Reshaping a nanobody against uracil-DNA glycosylase

The surface this nanobody covers is largely helical, mixing greasy side chains with polar and charged ones. It belongs to uracil-DNA glycosylase, a DNA repair enzyme, here from Pseudomonadota. All structures and binding outcomes below come from computer prediction, not experiment.

Target: MNINNIHPSWKSFFDSQIELAYFDSLVSKIDNARSSTTVYPPEDMVFSAFKLTPLTEIKVVILGQDPYYNEGQAHGLAFSVQHGVALPPSLKNIFTELKNSVDNFQIPSHGCLESWAKQGVMLLNDVLTVEQGKPNSHKNWGWEIFTTNAISQINFSCQNVVFLLWGGNAKTKSKLIDKSKHLILESPHPSPLSAYRGFFGCNHFTKANNYLISHGMSPILWELK

Starting nanobody: QVQLVESGGGLVQAGGSLRLSCAASRRTLDIYAVAWFRQAPGKEREFVAKIIGISGITTYGDSVKGRFTISRDKGKNTVYLQMDSLKPEDTAVYYCAASANLLAGGDPDEYDYWGQGTQVTVSS

Co-folded model of the target and the binder:
Amino acid sequence: MNINNIHPSWKSFFDSQIELAYFDSLVSKIDNARSSTTVYPPEDMVFSAFKLTPLTEIKVVILGQDPYYNEGQAHGLAFSVQHGVALPPSLKNIFTELKNSVDNFQIPSHGCLESWAKQGVMLLNDVLTVEQGKPNSHKNWGWEIFTTNAISQINFSCQNVVFLLWGGNAKTKSKLIDKSKHLILESPHPSPLSAYRGFFGCNHFTKANNYLISHGMSPILWELK
Amino acid sequence: QVQLVESGGGLVQAGGSLRLSCAASRRTLDIYAVAWFRQAPGKEREFVAKIIGISGITTYGDSVKGRFTISRDKGKNTVYLQMDSLKPEDTAVYYCAASANLLAGGDPDEYDYWGQGTQVTVSS
């Protein structure tokens, strides 16, 4: 597992985690899984969120669950798919909410969210690896501890971050976040199973930009080219 | 791995106060959730309080909320439990514990590192 393919601002956090027993166990399980099964994303993409979004530049955190489990989909950013890949259902619903709430947003021809990551949107899955064809197959291996600790690091090191917590699993992370320092926005998950229960109409993308502007920060340009 | 040593236990009258210390060595407490548990004779270990090392966010068990305060001294790599308005039912062995999982809760099985315990006895 390549822990060196990260932005330097994350180095101290990673150093603190690799010294812990849970992380040794996690690495062993992933290495064994890759030797016997197909695991997504590819090894060099597992930490794409940490490569593309410096800790010191985080403006928005969006929490996902686990990676897409089909070839060519996952590249280490929550909800994002590589260029040329069909939009998954949750991402279609994210774009529908954007179209309905962000002026001049056009539904893009692709679902690669790297431009969001480069603007300070931390696209973080709770679990960073998955077996091909088997959603949640790496759940409870230790990734949840790692990502919980990353969220706690963001809470401590950053100021005026907007946390988008979609669905019950993501909402449990609010216990890590100081509401006097940051904005928490909660809704149902964008999955087709839940989006009509309040994800549509949540206005999180507009609310996030209003908060950022009110604190003297540049808004996120949500449109993809 | 982190080593934990509790101190500050003893005998105190009901309504009194006591401060427990949990000194850590070999690792900084910044990377751990640190909790106090207590165990009265014949009972299971009960969650008392937790502090997230890096952020200082605290959580309290219902039976001690408003009476106990958990805090830390980063310079001394030490966590404290200030116990005020003590009652006889607070009598227990108090244990310091640490977890790499910063969301670790009230389940002792979520904590990987434990001190030896310190006895607190509250007389009526």
């Amino acid at each position: 597992m390549n822990i060196n393919n990260i932005h330097p601002s994350w180095k101290s956090f990673f150093d603190s985690q690799i010294e812990l027993a849970y992380f040794d166990s996690l690495v062993s399980k992933i290495d064994n899984a890759r030797s016997s099964t197909t695991v997504y994303p590819p090894e060099d993409m597992v930490f794409s969120a940490f490569k593309l979004t410096p800790l010191t530049e985080i403006k928005v955190v969006i929490l996902g669950q686990d990676p897409y489990y089909n070839e060519g989909q996952a590249h280490g950013l929550a909800f994002s798919v590589q260029h040329g890949v069909a939009l998954p259902p949750s991402l279609k619903n994210i774009f529908t909410e954007l179209k309905n709430s962000v002026d001049n947003f056009q539904i893009p021809s692709h679902g690669c969210l790297e431009s969001w990551a480069k603007q300070g949107v931390m696209l973080l899955n709770d679990v960073l690896t998955v077996e091909q064809g088997k959603p949640n197959s790496h759940k409870n291996w230790g990734w949840e501890i790692f990502t919980t600790n990353a969220i706690s690091q963001i809470n401590f090191s950053c100021q005026n971050v907007v946390f988008l917590l979609w669905g019950g699993n993501a909402k449990t992370k609010s216990k890590l976040i100081d509401k006097s320092k940051h904005l928490i926005l909660e809704s149902p998950h964008p999955s087709p199973l839940s989006a009509y229960r309040g994800f549509f109409g949540c206005n999180h993308f507009t609310k996030a930009n209003n908060y950022l502007i009110s604190h003297g920060m540049s808004p996120i340009l949500w449109e993809l080219k | 791995q982190v080593q934990l040593v509790e101190s500050g236990g003893g005998l105190v009258q009901a309504g009194g106060s006591l401060r427990l210390s949990c000194a850590a060595s070999r690792r900084t407490l910044d990377i751990y959730a640190v909790a106090w548990f207590r165990q009265a004779p014949g009972k299971e270990r009960e969650f008392v309080a937790k502090i997230i090392g890096i952020s200082g966010i605290t959580t309290y068990g219902d039976s001690v909320k408003g009476r106990f305060t958990i805090s830390r001294d980063k310079g001394k790599n030490t966590v404290y439990l200030q116990m005020d308005s003590l009652k006889p039912e607070d009598t227990a062995v108090y244990y310091c514990a640490a977890s790499a999982n910063l969301l670790a809760g009230g389940d002792p099985d979520e904590y990987d590192y434990w001190g030896q315990g310190t006895q607190v006895t509250v007389s009526s």

Numbering runs sequentially along each chain, not by an antibody scheme. Initially, the nanobody's CDR1 loop meets target Glu19 and Leu20, CDR2 reaches Phe156 and Leu176, and CDR3 lies along Ile145, Thr148 and Asn149, extending to Lys173 and Leu176. Each mutant is compared with the parent sequence, the best design so far, and replaces it only if predicted to bind better.

1. What do Ile31Leu in CDR1 and Ile54Leu in CDR2 do together? Result: predicted affinity increases greatly, and both are carried forward. Leu31 keeps the contact with target Leu20, while Leu54 adds target Gln153 to Phe156, although binder Ala100 loses its backbone hydrogen bond to target Asn149. Leucine branches farther from the backbone than isoleucine, which may improve the fit, but the credit cannot be divided.

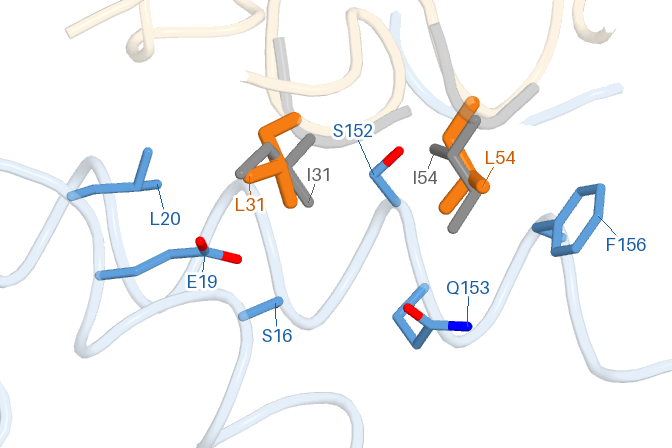
Ile31Leu and Ile54Leu near target Leu20, Gln153 and Phe156, with old side chains gray, new ones orange and target residues blue. Here and below, any dashes link polar atoms that lie close in one sampled model; the text counts only contacts that most of the models share.

2. How do Leu102Ile and Tyr113Phe, both in CDR3, fare? Result: the mutant is a far poorer predicted binder. Leu102 rests against target Asn149 in the parent and Tyr113 only grazes Ala21, but the mutant cannot be placed reliably. Either the shifted branch or the missing hydroxyl could be responsible.

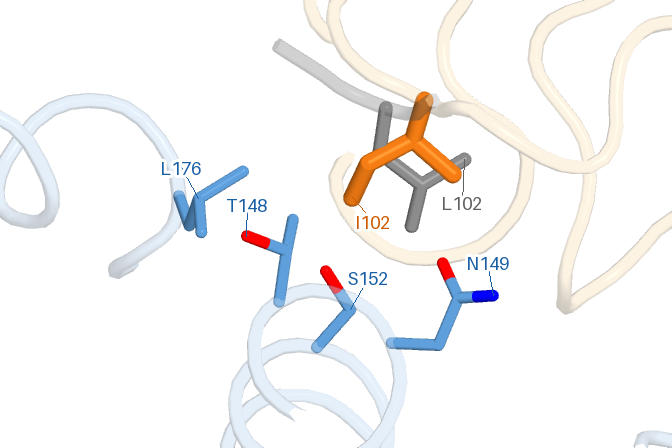
Leu102Ile beside target Thr148, Asn149, Ser152 and Leu176.

3. What follows from Ile52Gln in CDR2? Result: it is predicted to diminish binding sharply. Ile52 only brushes target Ser152, Lys175 and Leu176. Glutamine hydrogen-bonds to the Lys175 backbone, and binder Ala100 regains its bond to Asn149. These gains do not explain the decline, though shielding a polar amide from water may carry a cost.

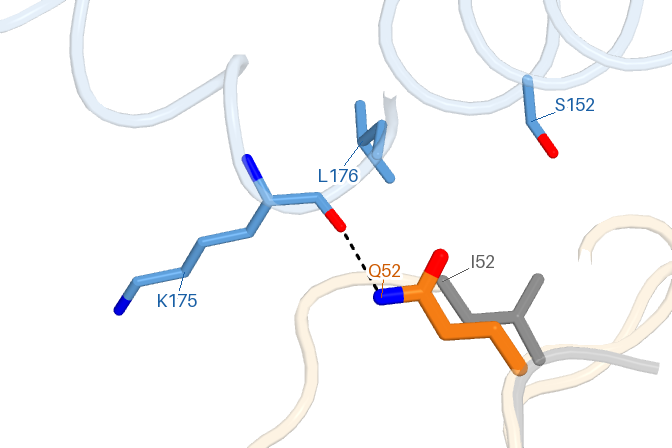
Ile52Gln beside target Ser152, Lys175 and Leu176.

4. What about Ser55Gln, in the same loop? Result: predicted affinity decreases steeply. Serine hardly reaches target Asn155, whereas glutamine hydrogen-bonds to it and leans on Phe156. However, binder Leu31, Leu54 and Ile57 lose target Leu20, Gln153 and Ile177, respectively. The longer side chain seems to buy local contacts at the expense of wider packing.

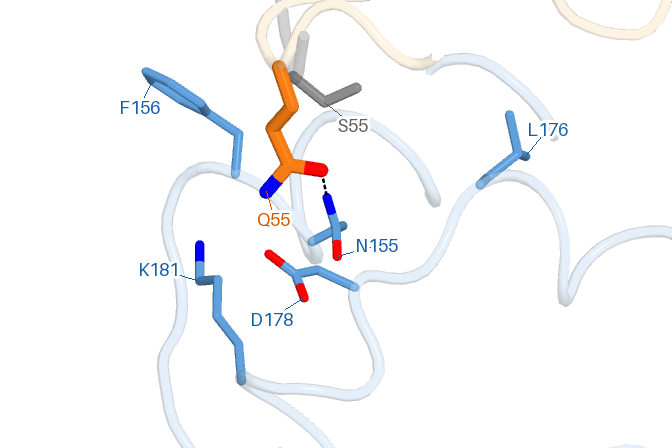
Ser55Gln near target Asn155, Phe156 and Leu176.

5. What happens with Leu54Ala in CDR2 and Leu103Val in CDR3? Result: the pair is predicted to diminish binding greatly. Ala54 keeps target Phe156 but loses Gln153, while Val103 retains Thr148 and Leu176 and adds Lys175. Binder Ala100 recovers its hydrogen bond, and Ile57 leaves target Ile177. Smaller side chains may fill the interface less well, though neither is tested alone.

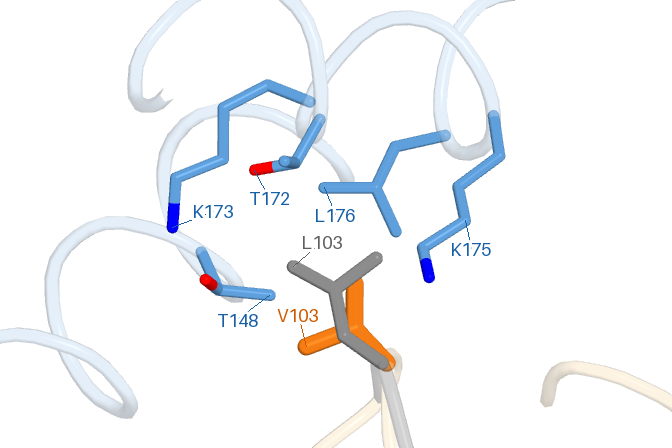
Leu103Val among target Thr148, Lys175 and Leu176.

6. How does Leu103Thr behave? Result: it makes a much poorer predicted binder. The parent's leucine nestles against target Thr148 and Leu176, while the mutant yields no dependable binding arrangement. Threonine is shorter and partly polar, plausibly a mismatch for this greasy spot.

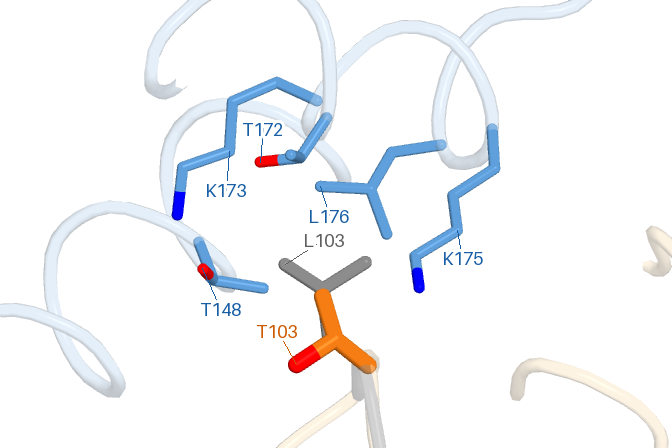
Leu103Thr near target Thr148 and Leu176.

7. And Leu103Trp? Result: predicted affinity again decreases markedly, and the model cannot settle on a complex. Tryptophan offers ample hydrophobic surface, but its rigid rings may be too bulky for leucine's place beside target Thr148 and Leu176.

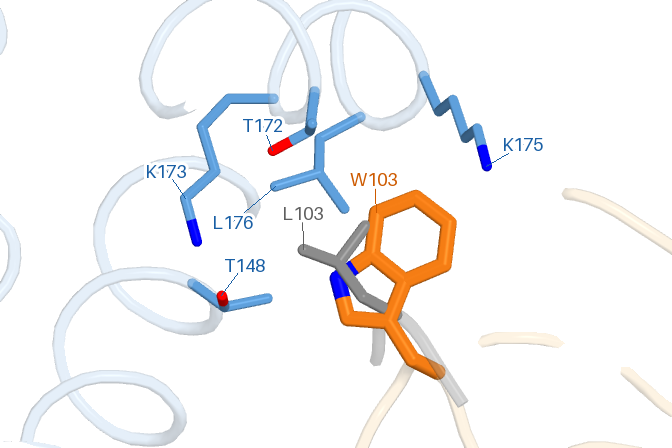
Leu103Trp near target Thr148, Lys173 and Leu176.

8. What does the isomeric swap Leu103Ile do? Result: this too is predicted to diminish binding substantially. Isoleucine holds target Leu176 but gives up Thr148, which binder Leu102 now touches. With size and greasiness unchanged, the position appears to depend on leucine's particular shape.

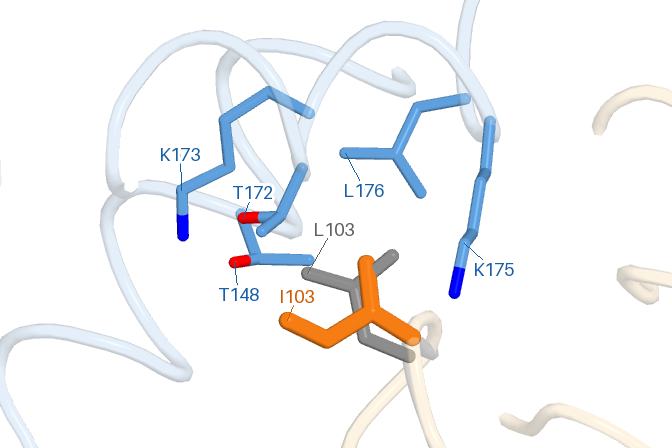
Leu103Ile near target Thr148, Lys175 and Leu176.

9. Back in CDR1, what is the effect of Leu31Val? Result: it is predicted to boost binding, and Val31 joins the parent sequence. Valine still meets target Leu20, though binder Tyr32 no longer does. Elsewhere, binder Ile52 gains target Leu176, Leu102 gains Thr148, and Ala100 bonds to Asn149 again. A compact hydrophobic residue may let the other loops settle more closely.

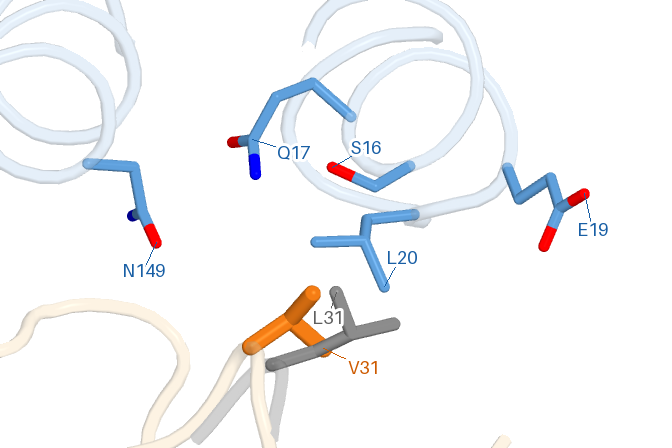
Leu31Val near target Ser16, Gln17 and Leu20.

10. How do Ala100Phe and Leu103Val combine in CDR3? Result: predicted affinity decreases heavily, with no trustworthy placement on the target. In the parent, Ala100 hydrogen-bonds to target Asn149 through its backbone, and Leu103 contacts Thr148 and Leu176. A phenyl ring could crowd that close approach, but valine may also contribute.

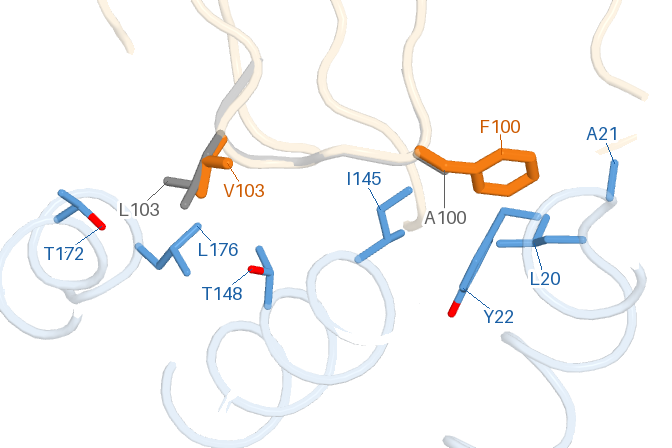
Ala100Phe and Leu103Val overlaid on the parent's pose, near target Leu20, Tyr22, Ile145 and Leu176.

11. What comes of Asn101Trp in CDR3? Result: the mutant is a better predicted binder and becomes the parent sequence. Asparagine contacts target Ile145, whereas tryptophan spreads across Glu144, Ile145 and Thr148. Its broad rings probably cover more of the helix's nonpolar surface, outweighing the contact that binder Ile52 loses with target Leu176.

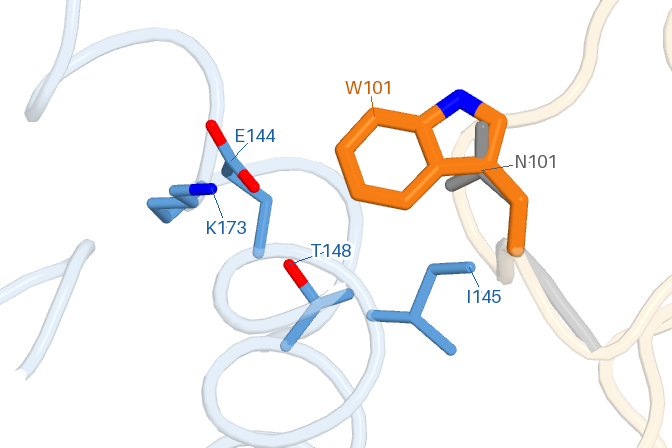
Asn101Trp beside target Glu144, Ile145 and Thr148.

12. What if Leu54Ile and Trp101Asn restore the starting residues at these positions? Result: predicted affinity decreases considerably. Ile54 loses target Gln153, and Asn101 loses Glu144 and Thr148. Binder Tyr32 returns to target Leu20, but Arg27 drops its hydrogen bond to the Glu19 backbone. The reduced coverage fits the earlier gains, without showing how much each reversal costs.

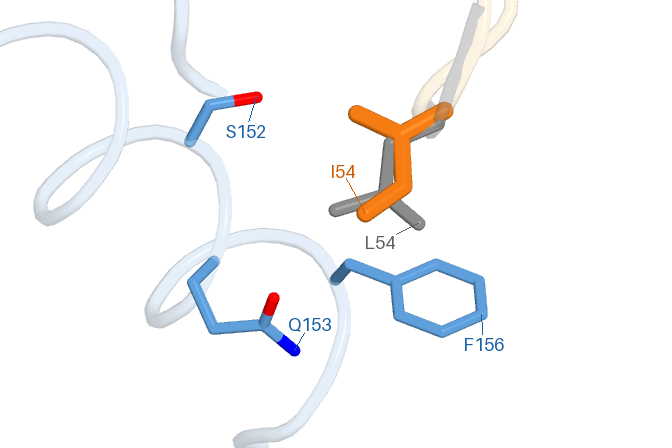
Leu54Ile beside target Ser152, Gln153 and Phe156.

13. What do Leu54Glu and Leu103Thr do as a pair? Result: they are predicted to diminish binding severely. The nanobody shifts, and Glu54 leaves target Gln153 and Phe156 to skim Ser12, while Thr103 keeps Thr148 and Leu176 but loses Lys175. Binder Arg27 gains target Ala21 and a salt bridge to Asp24, and Val31 gains Ser16. However, binder Ile57 loses Leu176 and Ile177, and Leu102 loses Thr148. A charge probably suits Phe156 poorly, though threonine already fares badly alone.

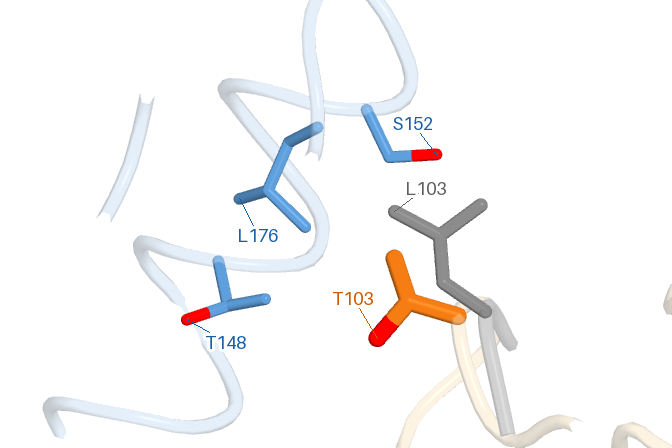
Leu103Thr near target Thr148, Ser152 and Leu176, with the parent overlaid on the mutant's pose.

14. How does Leu54Phe fare? Result: it gives a far poorer predicted binder, whose position on the target is uncertain. Aromatic rings can stack favorably, but leucine's site against target Gln153 and Phe156 may not accommodate a larger, flatter group.

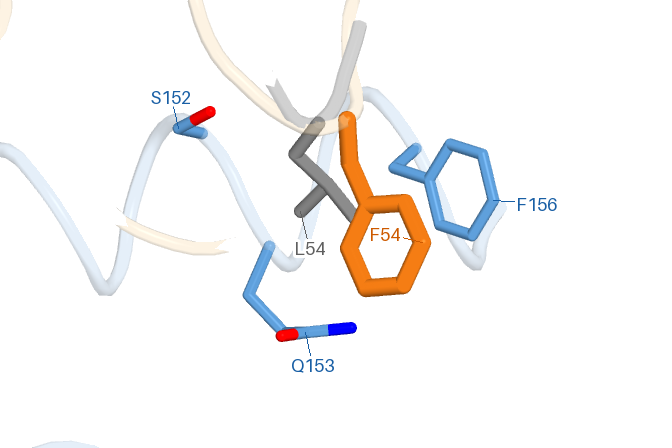
Leu54Phe overlaid on the parent's pose, beside target Ser152, Gln153 and Phe156.

15. What changes with Val31Thr? Result: predicted affinity decreases. Valine sits against target Leu20, whereas threonine makes only glancing contact with it and with Ser16, Gln17 and Asn149. The two are nearly the same shape, so trading a methyl for a hydroxyl likely weakens a hydrophobic contact.

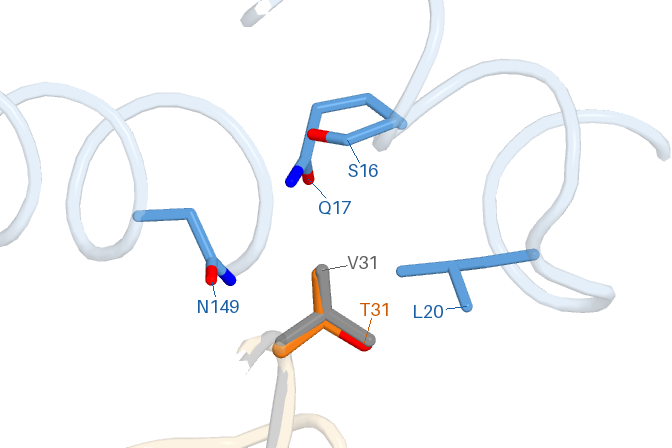
Val31Thr among target Ser16, Gln17, Leu20 and Asn149.

16. What about Ala100Leu with Leu103Ile? Result: the combination is predicted to diminish binding dramatically, and no reliable complex emerges. The parent's Ala100 bonds to target Asn149, and its Leu103 contacts Thr148, Lys175 and Leu176. Isoleucine is already costly alone, so crowding at position 100 remains only a suspicion.

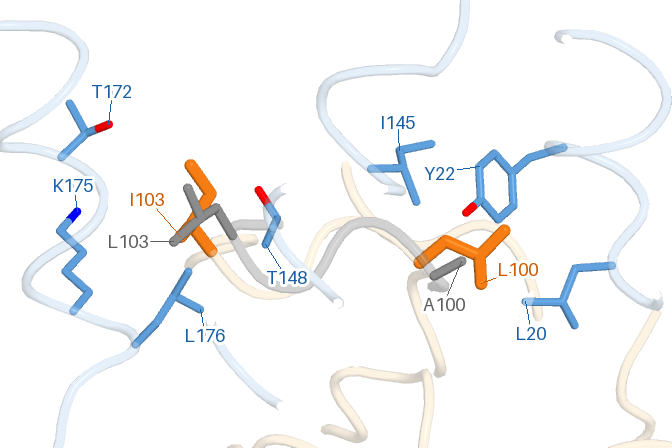
Ala100Leu and Leu103Ile near target Leu20, Ile145, Thr148 and Leu176.

17. How do Val31Gly and Trp101Leu affect the design? Result: the mutant is a much poorer predicted binder, with no convincing fit to the target. Glycine removes the side chain that meets target Leu20, and leucine offers less surface than tryptophan for Glu144, Ile145 and Thr148. Either loss could matter.

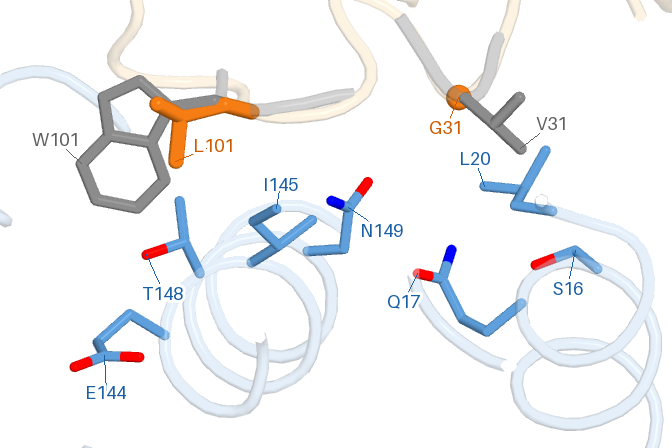
Val31Gly and Trp101Leu overlaid on the parent's pose, near target Leu20, Glu144, Ile145 and Thr148.

The best design overall is mutant 11, which differs from the start by Ile31Val, Ile54Leu and Asn101Trp. It is a far better predicted binder than the starting nanobody, and its interface is modelled with confidence.

Final nanobody: QVQLVESGGGLVQAGGSLRLSCAASRRTLDVYAVAWFRQAPGKEREFVAKIIGLSGITTYGDSVKGRFTISRDKGKNTVYLQMDSLKPEDTAVYYCAASAWLLAGGDPDEYDYWGQGTQVTVSS

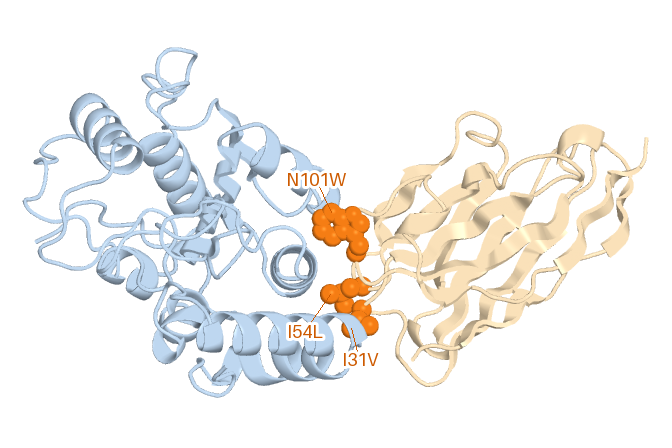
The final complex, with the target pale blue, the nanobody pale orange and side chains that differ from the start as orange spheres.

So what does this target want? The predictions favor hydrophobic side chains, each sized to its site. In CDR3, that means a broad tryptophan at 101 over target Glu144, Ile145 and Thr148, leucine at 102 against Thr148, Asn149 and Leu176, and specifically leucine at 103 against Thr148, Lys175 and Leu176. In CDR2, they favor leucine at 54 for target Gln153 and Phe156, with binder Ile57 covering Leu176 and Ile177. In CDR1, they favor a compact valine at 31 for target Leu20.

Hydrogen bonds complete the interface, from binder Arg27 to the target's Glu19 backbone and from the binder's Ala100 backbone to target Asn149. Keeping position 100 small looks prudent, though larger residues are only tried alongside changes at 103. The predictions disfavor threonine at 31, phenylalanine at 54, and threonine, tryptophan or isoleucine at 103. They also disfavor glutamine at 52 or 55, where even a new hydrogen bond comes with much weaker predicted binding.